# Single mutations in a nanobody designed against a bacterial phosphoesterase

Target, a bacterial phosphoesterase (possibly one domain of the protein): MTRLFITADIHGSLNTWMTIKGLMKPADCLVIAGDLFDTRYGNYSHTDFQPEFIKEDIQKLSQKVYYVYGNCDVPSFFPGYGSTLGFTTLGKNIFLHHGHGTPPIPENTDVIISGHTHCCCLEKKGAQVFMNPGSLTNPRNNVYTYGIIDKFKAEIWDLKTGRSLGAMDL

Starting nanobody (VHH, 113 residues): QVQLVESGGGLVQPGRSLRLSCAASGYTGRIVYAAWYRQAPGKQRELVASIISNGDTFYADSVKGRFTISRDNGKNTVYLQMNSLKPEDTAVYYCNVLVLEYWGQGTQVTVSS

Predicted starting complex, target first:
């Protein structure tokens, strides 16, 4: 069954990128809520900072990728995307943004996905589900997380324990 | 309790080969990501090679073409085959499994004439 694998704030980390690929299933779509590369501020002296490798490798994925720029990304490094993205999948209208701005959310949106804070969040406000997957690179709360959305629910998963931290019905 | 044990290090002449092993014990899950890092005296620990559950690999430029990372199907063991060793490969080599976020104690590799 098709799932959305939700991540954000990779910041050019090869370790994180390879981990994400290892966690993904063949039928997954990859959703990245900004700050994938961080070529604006990244430290090229760190051997784990590999934005060029990630850029080339993501273009080879067979899985569908949904991506928006974050505040640390330079659009000319990986052109063809925007700061927000609305799409429909799994019978749900999804709005993707990084979270460093306050873009208007379309009225018929079922799921709002953001990043930026490096802290996971999953909450329901009325009929809308808000998800921040957190960061697998440098979470500010020291909890390394990613999101999973299927046609029934949205979940936050803890990398270290391999367990769900919580779920919201869709 | 999860424990990572590196082995296979030693003193070797330039141009020779070594094979490092990293065995995980006390772990019942599947390793989705594993890597070898190395640290020479006075230097930062650096990524050497990594492998994920689908077999995809990464190699640092300094070792590409000389080193091969692999994993044993059915065992939680990761290998690093190091060919054409150079003095600059001298370091303590550590394995890391991201799912577990554990490091071993390391194994010393010394390449010296």
């Amino acid at each position: 069954m098709t799932r959305l694998f939700i991540t954000a704030d990779i910041h050019g980390s090869l370790n994180t990128w390879m981990t994400i690929k290892g966690l993904m299933k063949p039928a997954d779509c990859l959703v990245i809520a900004g700050d994938l590369f961080d070529t604006r501020y990244g430290n090229y002296s760190h051997t784990d900072f590999q934005p060029e490798f990630i850029k080339e490798d993501i273009q080879k994925l067979s899985q569908k990728v949904y991506y928006v720029y974050g505040n640390c990304d330079v659009p000319s490094f990986f052109p063809g995307y925007g700061s927000t993205l609305g799409f429909t999948t799994l019978g749900k209208n999804i709005f993707l943004h990084h979270g460093h701005g306050t873009p208007p959310i379309p009225e018929n949106t079922d799921v709002i996905i953001s990043g930026h804070t490096h802290c996971c969040c999953l909450e329901k406000k009325g009929a809308q589900v808000f998800m921040n997957p957190g960061s697998l690179t440098n979470p500010r709360n020291n909890v390394y997380t990613y999101g999973i959305i299927d046609k029934f629910k949205a979940e936050i998963w803890d990398l270290k324990t391999g367990r769900s931290l919580g779920a919201m019905d869709l | 309790q999860v424990q990572l044990v590196e082995s296979g290090g030693g003193l070797v002449q330039p141009g020779r080969s070594l094979r490092l092993s990293c065995a995980a014990s006390g772990y019942t899950g599947r390793i989705v990501y594993a890597a070898w890092y190395r640290q020479a005296p006075g230097k930062q620990r650096e990524l050497v090679a990594s492998i994920i559950s689908n077999g995809d690999t990464f190699y640092a430029d300094s070792v590409k073409g000389r080193f091969t990372i692999s994993r044993d199907n059915g065992k939680n063991t990761v290998y690093l085959q190091m060919n054409s060793l150079k003095p600059e490969d001298t370091a303590v080599y550590y394995c890391n499994v991201l799912v577990l976020e554990y490091w071993g104690q390391g194994t010393q590799v010394t390449v010296s004439s």

Residues are numbered sequentially along each chain, not by an antibody scheme. All structures and binding effects described here were computed, and none should be taken as an experimental result.

The site centered on a target helix running through L14, N15, M18, T19, K21, G22 and L23. Binder V32 and Y33 in CDR1, and I52, S53, D56 and F58 in CDR2, lay against this helix, with F58 also reaching target Q50 and F53. The binder framework contributed a hydrogen bond from Y37 to target N15, as well as contacts from E46 and L47 to target T47. On another side of the site, binder L98 and E101 in CDR3 met the target loop that holds L159 and K160.

Each trial made one mutation in the best design so far and was compared with that design.

## 1. E101L

Replacing E101 in the binder's CDR3 with leucine was predicted to be neutral. The glutamate had rested against target K160 and formed a salt bridge with it. Leucine gave up the charge pair but stayed against K160 and also reached target Y144, while the neighboring binder L100 came into contact with target N15. The added nonpolar contact may have offset the lost salt bridge. The starting sequence remained the best design so far.

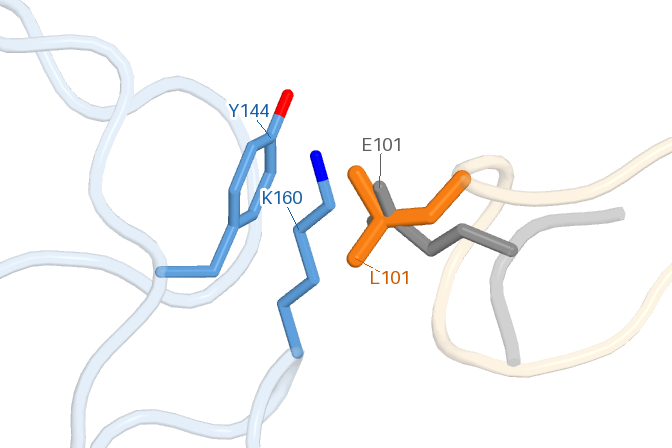
E101L beside target Y144 and K160, with the old side chain in gray, the new one in orange and target residues in blue. The close-ups each come from a single predicted structure, whose polar contacts are dashed; the text follows the consensus of the predictions, so the two can differ.

## 2. V32N

With V32N in CDR1, predicted affinity decreased. Binder V32 had sat against target G22 and L23, and asparagine touched the same residues. Binder L100 again picked up target N15. A glycine and a leucine offer no side-chain partner for an amide, so the loss probably reflected placing a polar group on a nonpolar patch. Valine was retained.

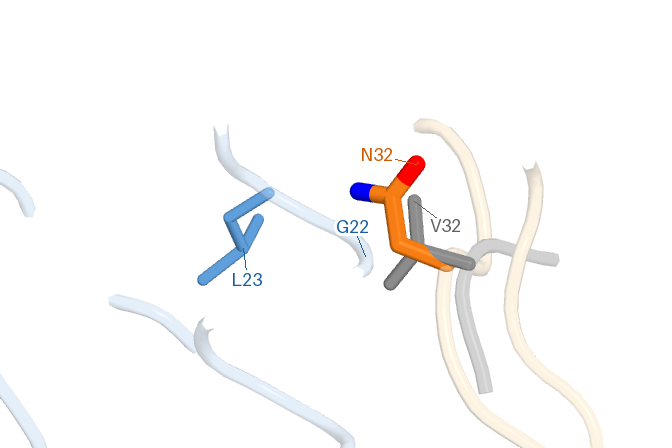
V32N shown with target G22 and L23.

## 3. E101R

The charge reversal E101R in CDR3 was predicted to be strongly deleterious. The binder's glutamate had paired with target K160, whereas the arginine variant could not be placed reliably on the target. Repulsion between arginine and lysine is a plausible cause, although there were no dependable contacts to confirm it. The mutation was discarded.

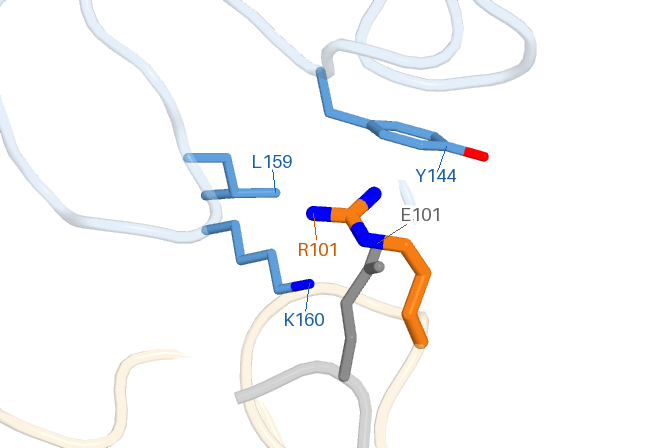
E101R shown with target Y144, L159 and K160.

## 4. E101G

The E101G variant was predicted to bind far worse. Glycine left no side chain to pair with or lie against target K160, and the binding mode became uncertain. Since leucine had been tolerated, the missing salt bridge alone was an unlikely explanation. Loss of side-chain packing, or a more flexible CDR3, fitted the results better. The starting design was kept.

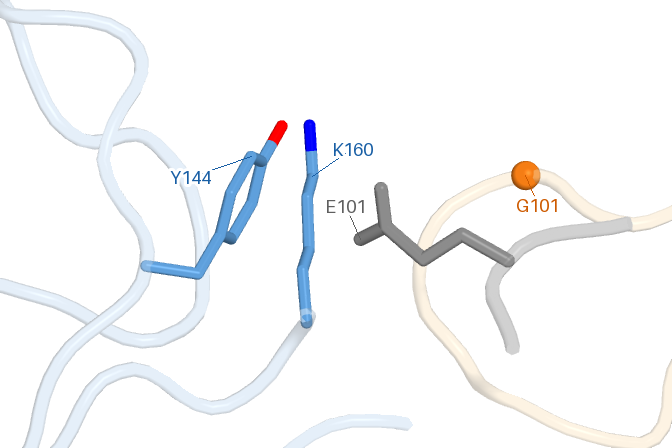
E101G laid onto the earlier design's pose, with target Y144 and K160.

## 5. I52F

I52F, in CDR2, had a large negative predicted effect. Binder I52 had nestled against target M18, K21 and G22, where the glycine lets a side chain approach the helix closely. With phenylalanine, no trustworthy arrangement of the complex emerged. The rigid ring may have been too large for this space, and the mutation was not adopted.

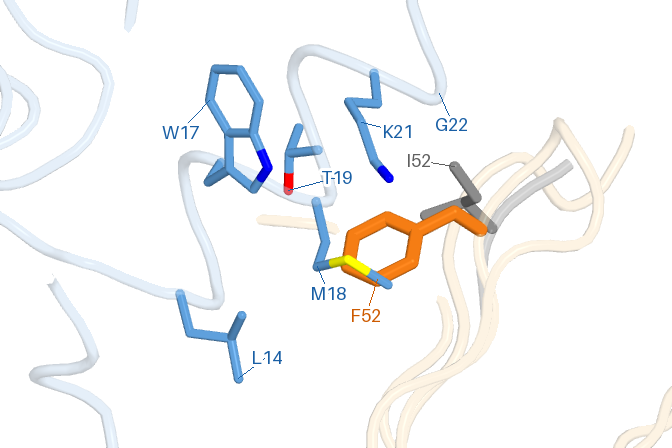
I52F laid onto the earlier design's pose, with target L14, W17, M18, T19, K21 and G22.

## 6. I52L

The modelled interaction got weaker with I52L. The binder's isoleucine had fitted against target M18, K21 and G22, but the position of the leucine variant on the target was in doubt. The two side chains have the same volume and similar hydrophobicity, which suggested that the location of the branch mattered. Isoleucine stayed.

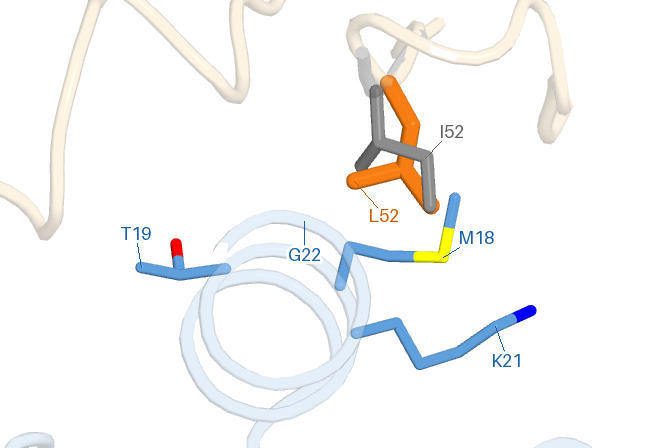
I52L shown with target M18, T19, K21 and G22.

## 7. L98K

Predicted affinity fell sharply when L98 in CDR3 became lysine. Binder L98 had made a hydrophobic contact with target L159, and the variant lacked a well-defined bound position. Lysine would bring a charge to that nonpolar contact, close to the like charge of target K160, and either feature could have been costly. The starting design remained in place.

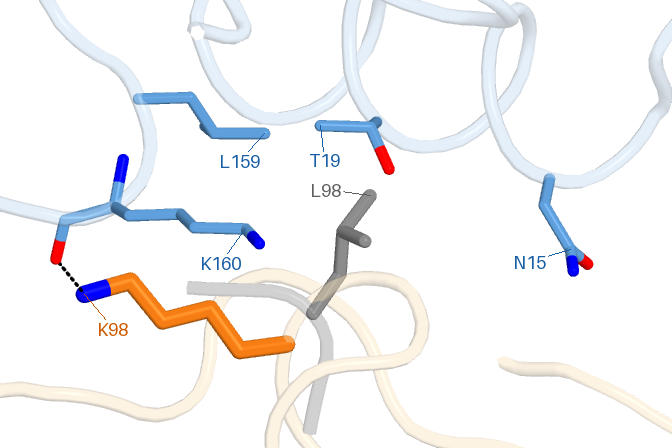
L98K shown with target N15, T19, L159 and K160.

## 8. Y33H

Y33H, in CDR1, was predicted to be strongly beneficial. Binder Y33 had lain across target N15, M18 and T19 and formed a hydrogen bond to N15. Histidine kept that packing, but bonded to the backbone of N15 and also to T19. Its smaller ring has nitrogens that can donate or accept hydrogen bonds, and it appeared to match the polar groups of this helix more closely.

Binder L100 also gained contact with target N15, but this had happened in trials 1 and 2 without a net benefit and was unlikely to be the main cause. The Y33H variant became the best design so far.

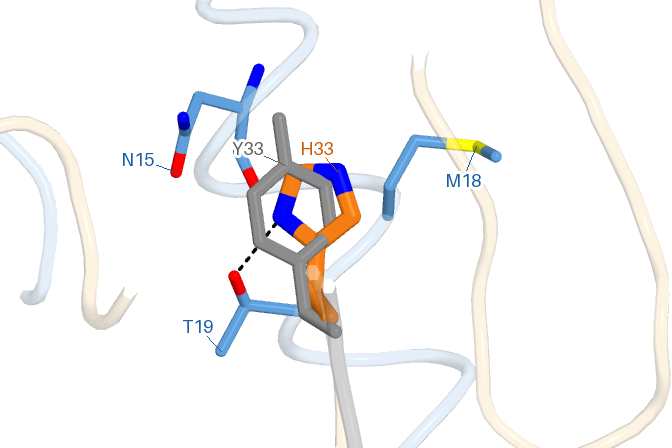
Y33H shown with target N15, M18 and T19.

## 9. I52L

Repeated with H33 present, I52L was again predicted to bind worse. This time the contacts could be compared. Leucine still met target M18 and K21 but no longer reached G22, and binder V99 lost a contact that it had with target L159 in the best design so far. Isoleucine branches closer to the backbone, which seemed to fill the space over G22 better. The mutation was set aside.

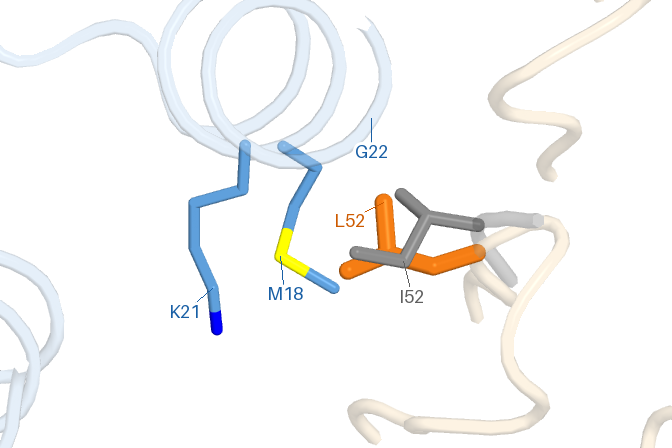
I52L shown with target M18, K21 and G22.

## 10. V32L

For V32L in CDR1, the predicted effect was strongly negative. The binder's valine had been in close contact with target G22 and L23, whereas leucine only grazed them despite being larger. Together with V32N, this suggested that the position needed a short, beta-branched, nonpolar side chain, and that hydrophobicity alone was insufficient. V32 was kept.

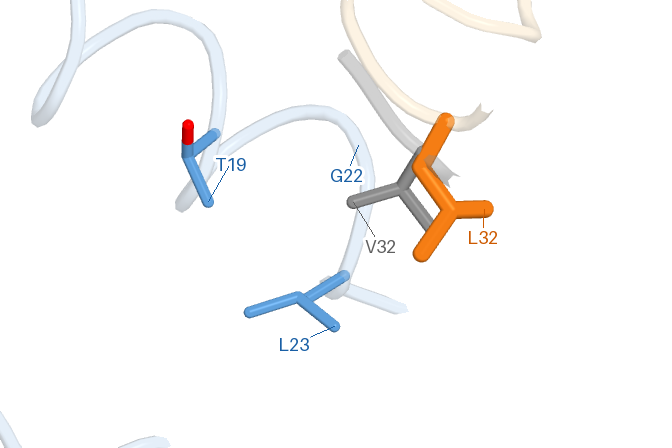
V32L shown with target T19, G22 and L23.

## 11. L100F

L100F, in CDR3, left predicted affinity about the same. Binder L100 had touched target N15, while phenylalanine made no persistent contact with the target. The leucine's contact therefore seemed to contribute little, consistent with a peripheral position. The best design so far still carried only Y33H.

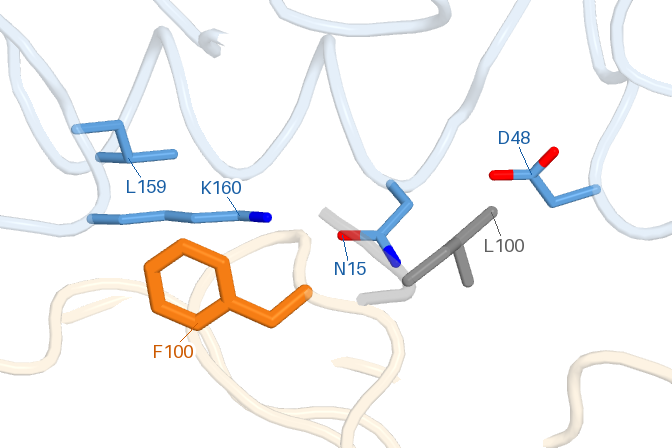
L100F shown with target N15, D48, L159 and K160.

## 12. F58W

Enlarging F58 in CDR2 to tryptophan was predicted to be neutral. Both rings lay against target L14, Q50 and F53. Elsewhere, binder S50 gained contact with target M18, and binder V99 lost contact with target L159. The largely hydrophobic patch apparently accommodated a bigger ring without rewarding it, and the mutation was not carried forward.

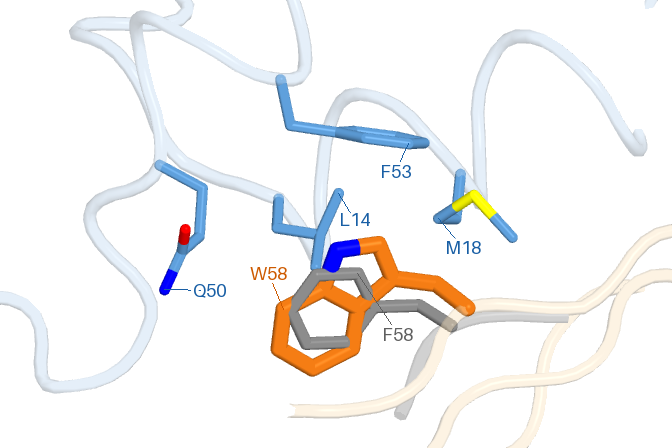
F58W shown with target L14, M18, Q50 and F53.

## 13. H33W

The modelled interaction became much weaker with H33W in CDR1. Binder H33 had rested on target N15, M18 and T19, with hydrogen bonds to the N15 backbone and to T19. The tryptophan variant gave no credible model of the complex. Its fused rings were probably too bulky and unable to reproduce those bonds, in line with the preference for histidine over tyrosine. H33 was retained.

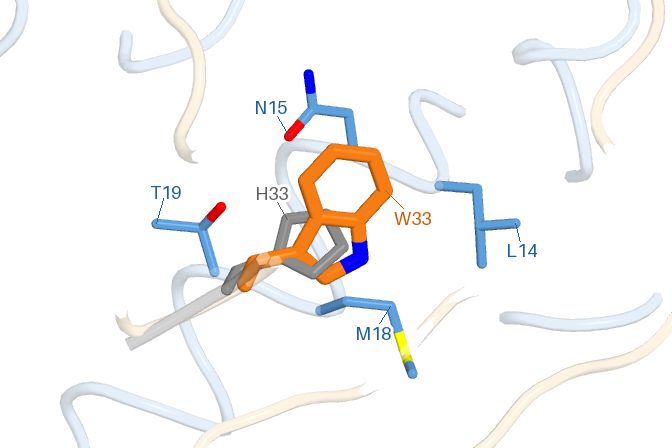
H33W shown with target L14, N15, M18 and T19.

## 14. I52Y

I52Y, in CDR2, was predicted to be severely deleterious. The binder's isoleucine had fitted against target M18, K21 and G22, but with tyrosine the placement of the binder was unreliable, as it had been with phenylalanine. The shared outcome pointed to the bulk of the ring more than to the hydroxyl group. The best design so far was unchanged.

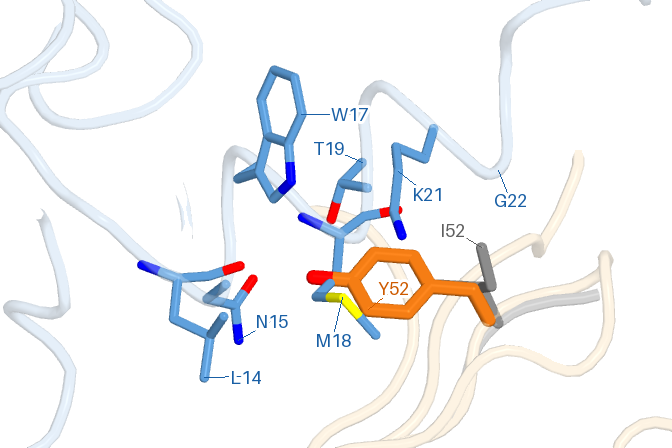
I52Y laid onto the earlier design's pose, with target L14, N15, W17, M18, T19, K21 and G22.

## 15. E101L

With H33 now in the binder, E101L increased predicted affinity. As in trial 1, the salt bridge to target K160 gave way to leucine packing against target Y144 and K160. An aromatic ring and the aliphatic stem of a lysine are suitable neighbors for leucine, and an exposed salt bridge often adds little because water competes for both charges.

These contacts did not explain why the same exchange had been neutral earlier, but the difference suggested that its value depended on the rest of the interface. The design with Y33H and E101L became the best design so far.

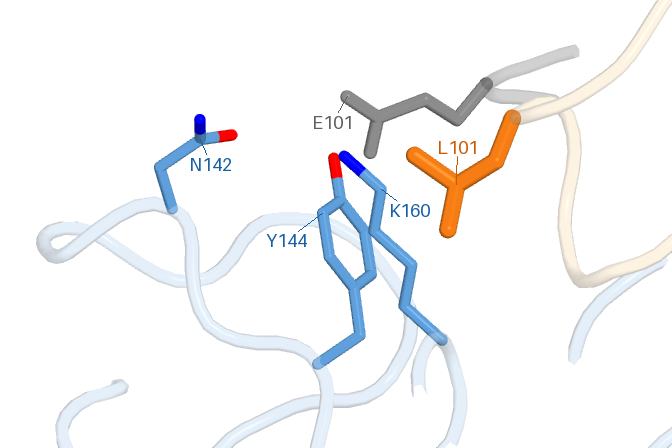
E101L shown with target N142, Y144 and K160.

## 16. S50N

A large drop in predicted affinity followed S50N in CDR2. Binder S50 had only brushed target M18, and asparagine made similarly marginal contacts with target L14, N15 and M18. However, binder H33 lost its hydrogen bond to the backbone of target N15. The larger side chain may have disturbed the histidine's seating, so that serine was useful mainly for leaving room. The mutation was dropped.

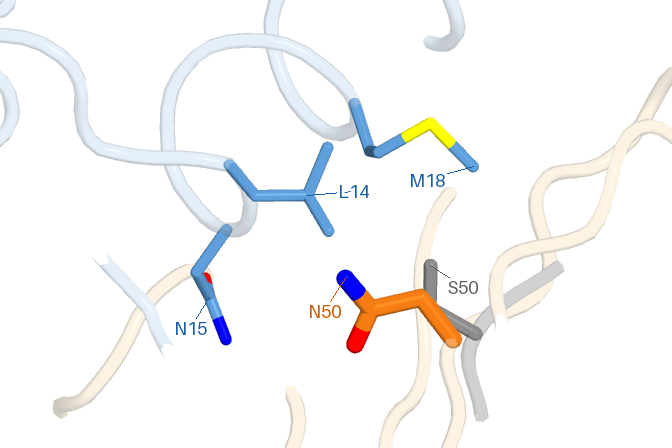
S50N shown with target L14, N15 and M18.

## 17. L98I

The L98I variant, altered in CDR3, was predicted to bind much worse. Both leucine and isoleucine contacted target L159, so the contacts did not account for the loss. With lysine also disfavored, the position may have required the particular shape of leucine as well as its nonpolar character. L98 was kept.

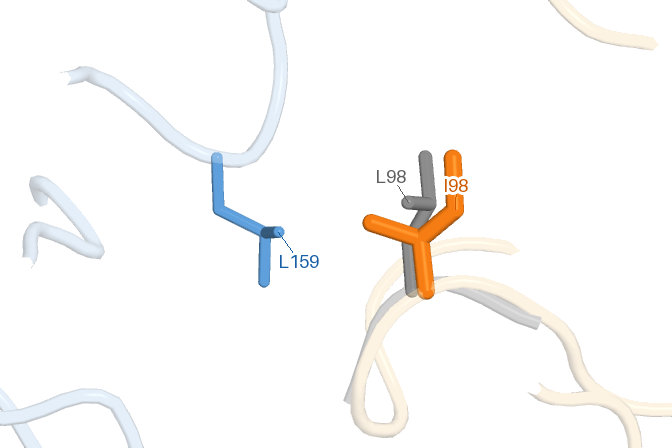
L98I shown with target L159.

## 18. F58L

F58L, in CDR2, had a positive predicted effect. Binder F58 had contacted target L14, Q50 and F53. Leucine kept L14 and F53 and exchanged the polar Q50 for M18, giving it a wholly hydrophobic set of partners.

The surrounding interface also shifted. Binder Y27 gained contact with target T161, binder Q44 met target T47, and binder S53 formed a hydrogen bond to the backbone of target G22, as it had in the starting design. Meanwhile, binder Y37 lost a hydrogen bond it had acquired to target D48, binder E46 left target T47, and binder L47 left target L14. The smaller side chain may have let the nanobody settle differently, so the gain could not be assigned to local packing alone. The mutation was carried forward.

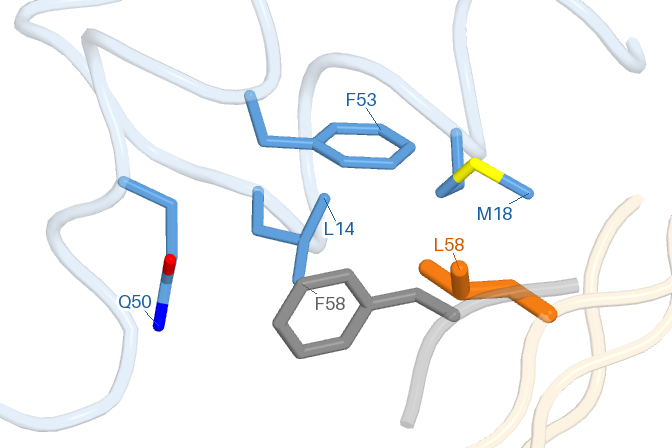
F58L shown with target L14, M18, Q50 and F53.

## The resulting design

The best design overall combined Y33H, F58L and E101L. It was predicted to bind far better than the starting nanobody, and its interface was modelled with confidence.

Final sequence: QVQLVESGGGLVQPGRSLRLSCAASGYTGRIVHAAWYRQAPGKQRELVASIISNGDTLYADSVKGRFTISRDNGKNTVYLQMNSLKPEDTAVYYCNVLVLLYWGQGTQVTVSS

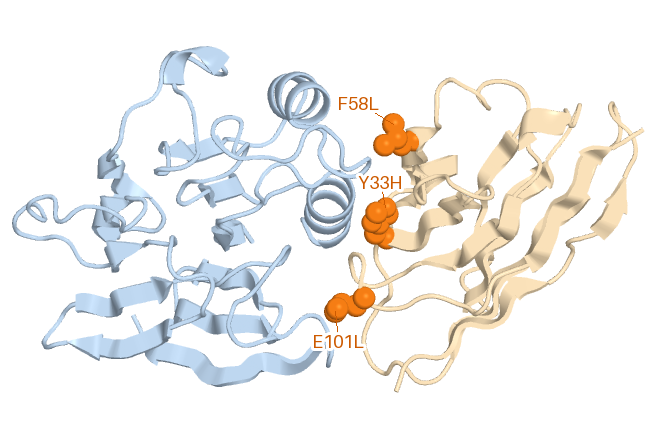
The whole final complex, with the target in pale blue, the binder in pale orange and the side chains that differ from the start as orange spheres.

## What the predictions favored for this target

Along the target helix, the predictions favored compact, closely matched side chains. Histidine at binder position 33 gave the largest predicted gain, bonding to target T19 and the N15 backbone, and a small serine at position 50 appeared to preserve that arrangement. Binder Y37 and N96 also formed hydrogen bonds to target N15 in the final model, although neither was varied. Around target G22, beta-branched hydrophobic residues were preferred, with binder V32 toward target L23 and binder I52 toward target M18 and K21. Binder position 58 tolerated aromatic rings but did best with leucine against target L14, M18 and F53.

At the patch formed by target Y144, L159 and K160, the predictions favored nonpolar packing from CDR3, with leucine at binder positions 98 and 101 and V99 alongside. A salt bridge to K160 was dispensable, and binder position 100 seemed to matter less.

The changes to avoid, on these predictions, were aromatic rings at binder position 52, tryptophan at 33, asparagine at 32 or 50, positive charges at 98 or 101, and glycine at 101. Even the conservative exchanges V32L, I52L and L98I lowered predicted affinity, so side-chain shape appeared to matter here as well as hydrophobicity.